# Substitutions in a minibinder against an NTR domain-containing protein

Target, an NTR domain-containing protein: MDLACGPGVDYVYKANLVKVEHNDNYDNYIMKIVQIIKQGTDADPLQQERNFISHRNCRDKLEMLRGRDYLIWGVTGDLWLQPSGYSYIIGKETWIEWWPNDRECQNPENEQLCNDYFVVSENLAVVGCPN

Starting binder: GKTLTLRKKQFGKNLVVTLQYGDLVITRTFEPDDNGKFDVEKMTEVMFAAMKETGMLSVFDAKLDDEDIKDRLEILLFLLLLSPDSEMPVDILN

All structures and binding outcomes here are computed predictions, not laboratory measurements.

## 1. Asp68Glu + Asp91Thr

Binder Asp68, in helix 2, forms a salt bridge with target Lys92, and binder Asp91, in strand 4, lies against target Leu81. Would Asp68Glu + Asp91Thr bind any differently from the start?

Yes, more strongly in the prediction, so it becomes the reference, the design that further steps build on and are compared with. Glu68 touches Lys92 without the salt bridge, and Thr91 keeps only the backbone hydrogen bond to Leu81. These contacts do not explain the gain, and neither substitution can be credited alone.

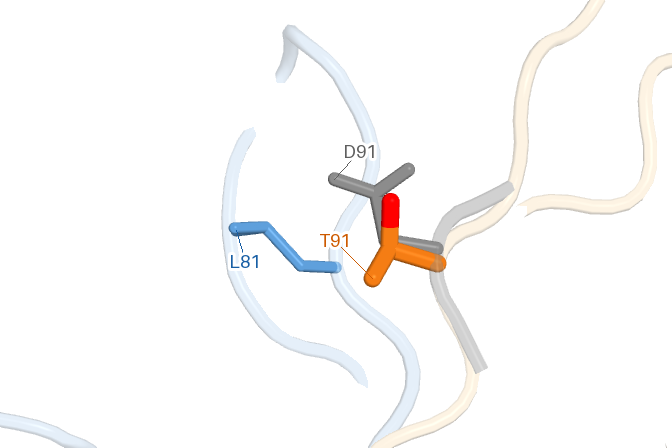
Asp91Thr beside target Leu81, with the old side chain gray, the new one orange and the target blue. These views use one predicted model apiece and draw its polar contacts as dashes; the discussion ignores those that don't recur across predictions.

## 2. Arg72Phe + Leu93Trp

Binder Arg72, in helix 2, pairs with target Asp78 and rests on Trp80 and Ile89. Binder Leu93, in a loop, meets target Thr41, Leu79 and Tyr86. Might Arg72Phe + Leu93Trp bind more poorly?

Yes, far poorer binding is expected, and the variant cannot be placed reliably. Lost charge pairing, added bulk or both could be responsible.

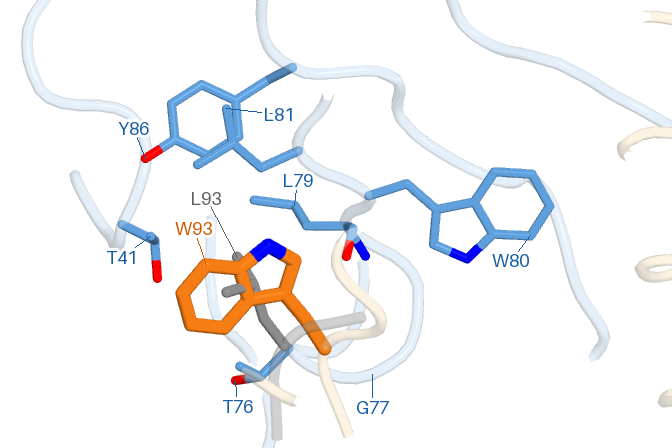
Leu93Trp, laid onto the reference's pose, near target Thr41, Leu79 and Tyr86.

## 3. Asp61Pro

Binder Asp61, in a loop, grazes target Gly77. How does predicted affinity respond to Asp61Pro?

It rises sharply, and this becomes the reference. Pro61 settles against Gly77, binder Ile75 reaches target Tyr26, and binder Glu41 loses its salt bridge to target Arg56. Proline may steady the loop, or it may help to remove a negative charge near target Asp78.

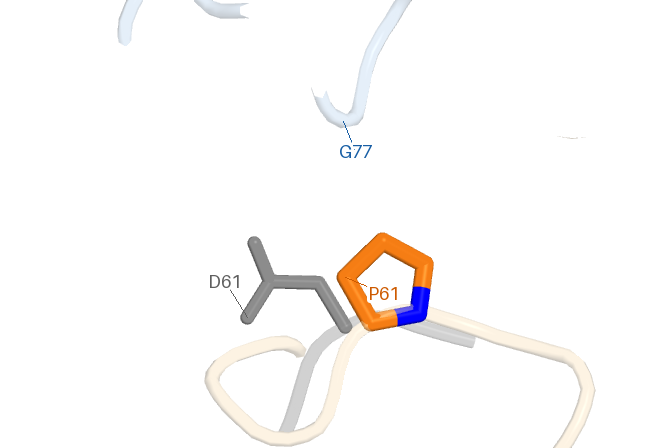
Asp61Pro beside target Gly77.

## 4. Leu93Met

Binder Leu93 now sits among target Thr41, Thr76, Leu79 and Tyr86, with a backbone hydrogen bond to Leu79. Is binding enhanced by Leu93Met?

Yes, predicted binding is enhanced, and Met93 is carried forward. It keeps the same partners, so its flexible, unbranched chain may simply fit them better.

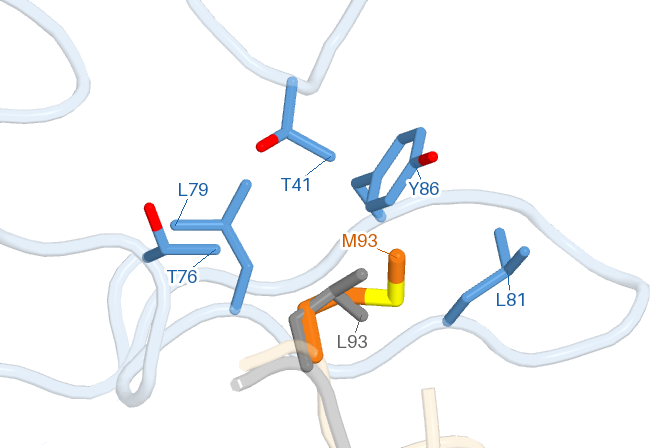
Leu93Met among target Thr41, Thr76, Leu79 and Tyr86.

## 5. Glu68Lys

Binder Glu68 leans on target Lys92. Would Glu68Lys bind any differently from the reference?

Yes, it is predicted to bind far more weakly. No dependable bound arrangement emerges, but repulsion between the two lysines is a plausible cause.

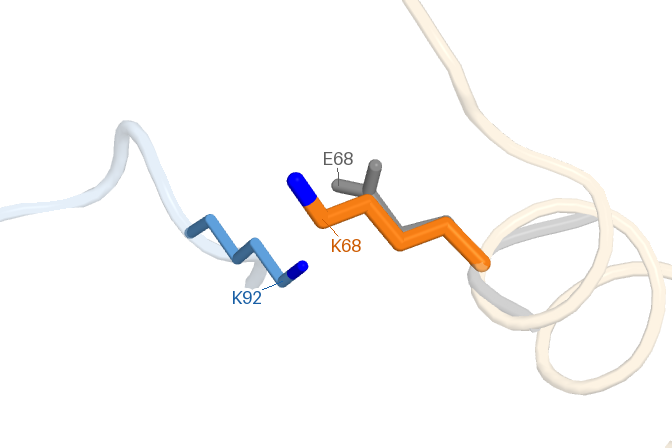
Glu68Lys, laid onto the reference's pose, beside target Lys92.

## 6. Met93Ile

Binder Met93 touches target Thr41, Thr76, Leu79 and Tyr86. Might Met93Ile bind more poorly?

Yes, poorer binding is expected, so methionine stays. Ile93 keeps the backbone hydrogen bond but loses Thr41, suggesting that a shorter, branched chain cannot span this site.

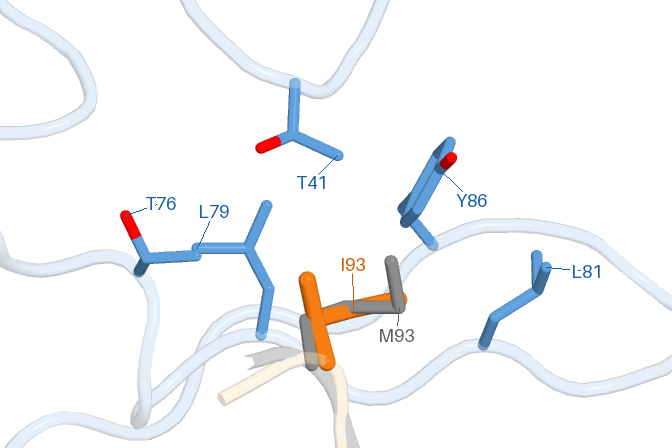
Met93Ile among target Thr41, Thr76, Leu79 and Tyr86.

## 7. Ile92Tyr

Binder Ile92, in strand 4, rests against target Trp80. What does Ile92Tyr do to predicted affinity?

It falls steeply. Tyr92 retains the contact and adds a hydrogen bond to Trp80, while binder Met93 trades target Thr76 for Leu81. The large ring may displace the end of the strand, costing more than the bond repays.

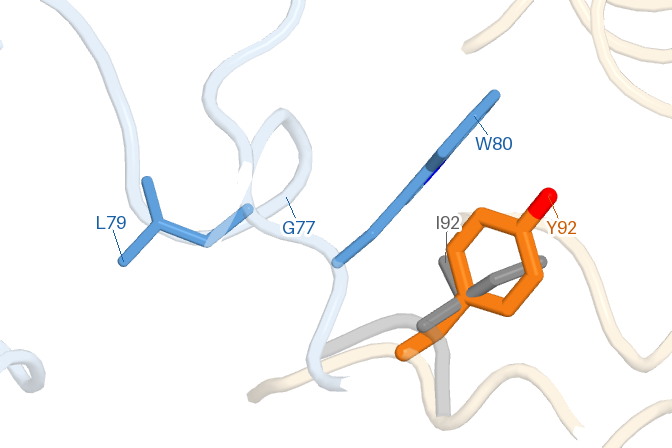
Ile92Tyr near target Gly77, Leu79 and Trp80.

## 8. Arg72Gln

Binder Arg72 engages target Asp78, Trp80 and Ile89. Is binding enhanced by Arg72Gln?

No, modelled binding is greatly diminished. Gln72 keeps only Trp80, probably because it lacks both the charge to pair with Asp78 and the length to reach Ile89.

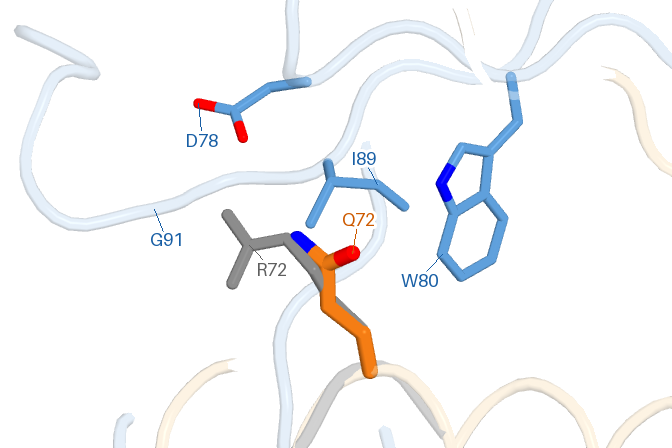
Arg72Gln near target Asp78, Trp80 and Ile89.

## 9. Arg72Gly

The reference still has Arg72 and its salt bridge to target Asp78. Would Arg72Gly change how it binds?

Yes, far weaker binding is predicted, with no trustworthy placement. Glycine removes the side chain altogether. Every variant lacking this arginine fares much worse, which suggests that its charge and reach matter.

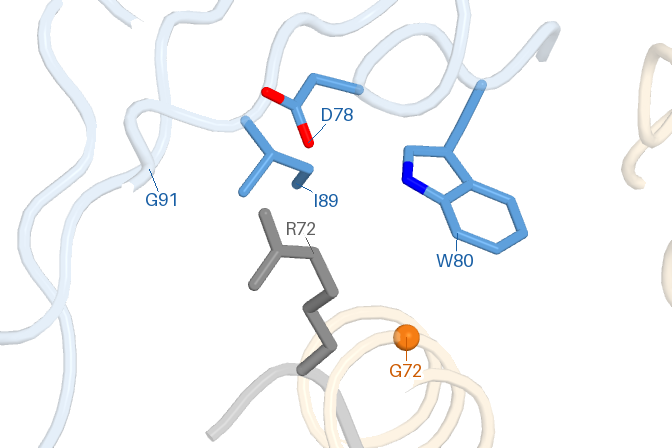
Arg72Gly near target Asp78, Trp80 and Ile89.

## 10. Glu74Tyr + Asn94Leu

Binder Glu74, in helix 2, hydrogen-bonds to target Asn25 and His55, while the binder's terminal Asn94 brushes target Thr76. Might Glu74Tyr + Asn94Leu bind more poorly?

Yes, much poorer binding is expected, and the bound geometry is uncertain. Losing the glutamate's hydrogen bonds seems the likelier cause, but this step does not separate the substitutions.

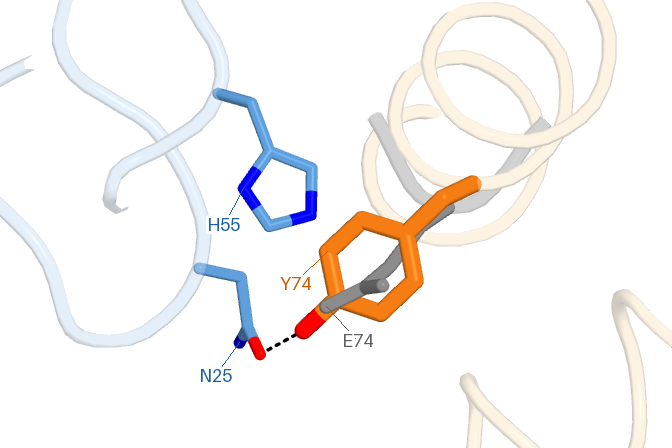
Glu74Tyr beside target Asn25 and His55.

## 11. Asp71Tyr

Binder Asp71, in helix 2, touches target His55 and hydrogen-bonds to target Asn57. Where does Asp71Tyr leave predicted affinity?

It falls. Tyr71 contacts target Ser54 and His55 and bonds to the target backbone at His55 and Ile90, but gives up Asn57. Binder Lys37 gains a salt bridge to target Asp24, while binder Glu74 loses its packing against target Asn25. Accommodating the ring may disturb the helix's fit.

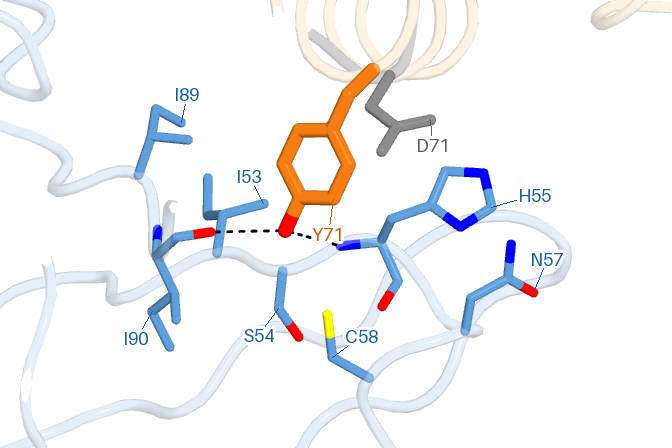
Asp71Tyr near target Ser54, His55, Asn57 and Ile90.

## 12. Phe78Gly

Binder Phe78, in helix 2, covers target Asn23, Asp24, Asn25 and Tyr26. Is binding enhanced by Phe78Gly?

Yes, computed binding is enhanced, and Gly78 joins the reference. It only skims Asn25 and Tyr26, but binder Leu82 now reaches target Asn23. Although glycine usually destabilizes helices, taking a hydrophobic ring away from this polar loop may allow a closer fit.

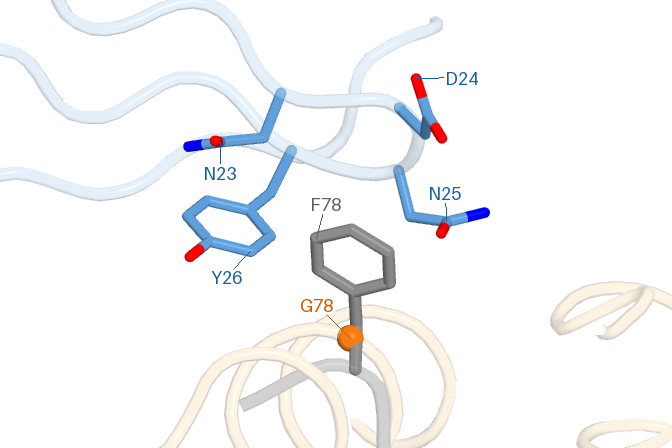
Phe78Gly beside target Asn23, Asp24, Asn25 and Tyr26.

## 13. Asp65Tyr

Binder Asp65, in a loop, forms a salt bridge with target Lys92. Would Asp65Tyr bind any differently?

No, essentially no differently in the prediction, so Asp65 stays. Tyr65 hardly reaches Lys92, implying that this salt bridge contributes little.

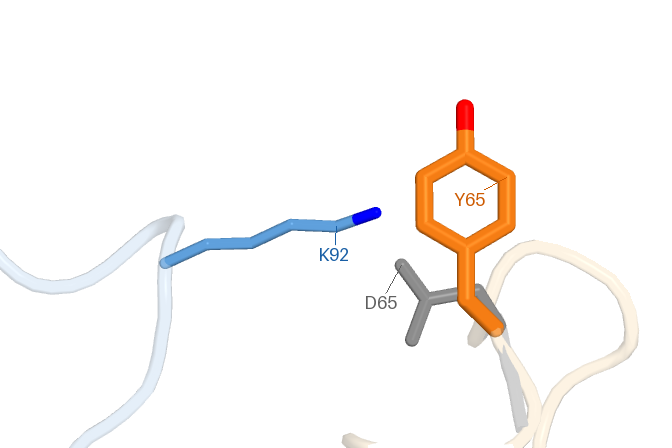
Asp65Tyr beside target Lys92.

## 14. Met88Lys

Binder Met88, in strand 4, makes only glancing contact with target Gln82. Might Met88Lys bind more poorly?

No, binding is expected to be similar, and the reference stands. Lys88 hydrogen-bonds to Gln82, while the salt bridge from binder Glu41 to target Arg56, present again in the reference, disappears. The changes may cancel, or both may be minor.

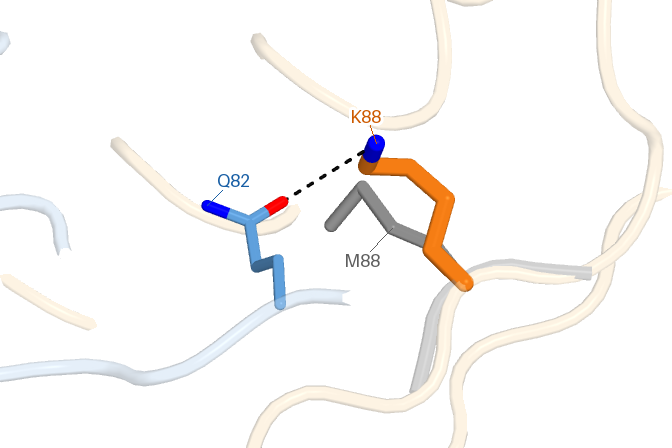
Met88Lys beside target Gln82.

## 15. Pro61Ser

Binder Pro61 sits against target Gly77. What happens to predicted affinity with Pro61Ser?

It holds steady, and proline is retained. Ser61 has no lasting target contact, so the gain in step 3 probably owes more to removing aspartate than to proline's shape.

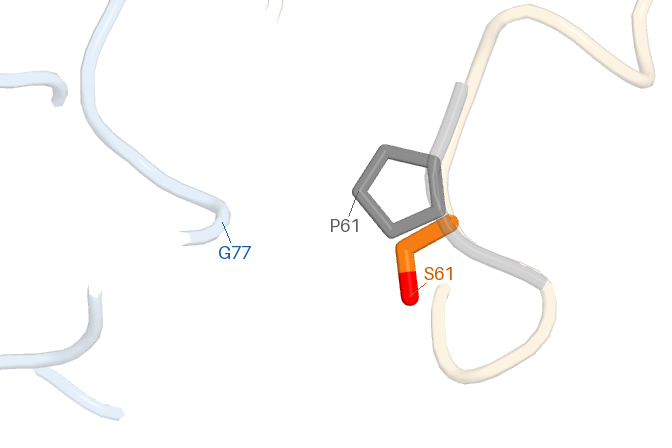
Pro61Ser beside target Gly77.

## 16. Lys37Tyr + Asn94His

Binder Lys37, in a loop, pairs with target Asp24, and binder Asn94 lightly touches target Thr76. Is binding enhanced by Lys37Tyr + Asn94His?

No, predicted binding is essentially unaltered, and neither is kept. Tyr37 makes no consistent target contact, and His94 remains marginal at Thr76. Both positions appear peripheral, though opposing effects cannot be excluded.

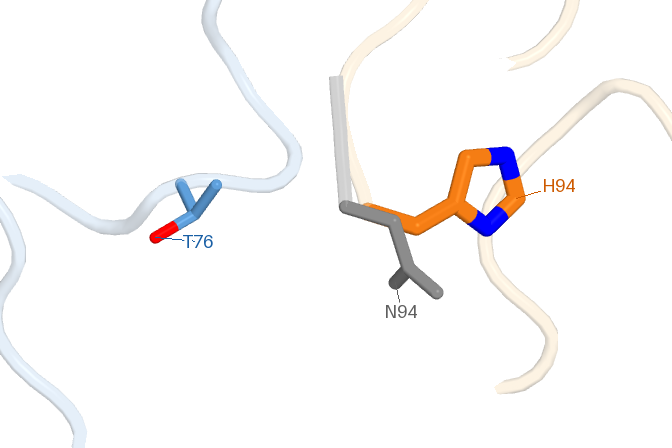
Asn94His beside target Thr76.

## What does this target want from a binder?

The best design carries Asp61Pro + Asp68Glu + Phe78Gly + Asp91Thr + Leu93Met. It is predicted to bind far better than the start, through a confidently modelled interface.

Its sequence: GKTLTLRKKQFGKNLVVTLQYGDLVITRTFEPDDNGKFDVEKMTEVMFAAMKETGMLSVFPAKLDDEEIKDRLEILLGLLLLSPDSEMPVTIMN

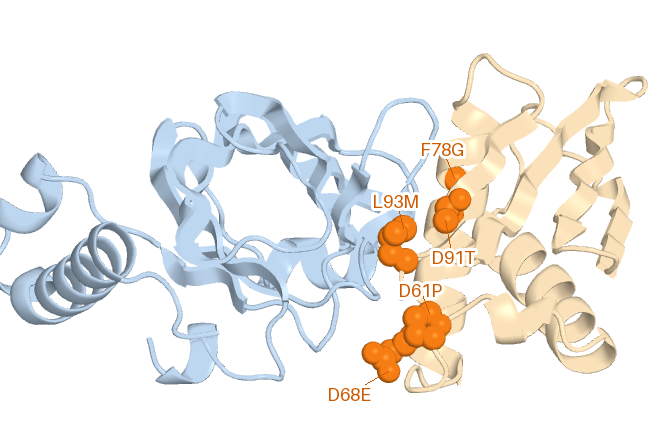
The final complex, with the target pale blue, the binder pale orange and side chains that differ from the start as orange spheres.

The predictions favor a helix and a strand that meet around target Trp80, covering it with binder Ile75, Leu76, Val90 and Ile92. Backbone hydrogen bonds join binder positions 91 and 93 to target Leu81 and Leu79. Among the binder side chains tried, the preferences are arginine at 72 for target Asp78, isoleucine at 92, flexible methionine at 93, and aspartate at 71 and probably glutamate at 74 beside target His55.

They disfavor lysine at binder position 68, aspartate at 61, and the aromatic rings tried at 71, 78 and 92, even where a ring offers extra contacts. Binder positions 65 and 88, and probably 37 and 94, appear to leave more freedom.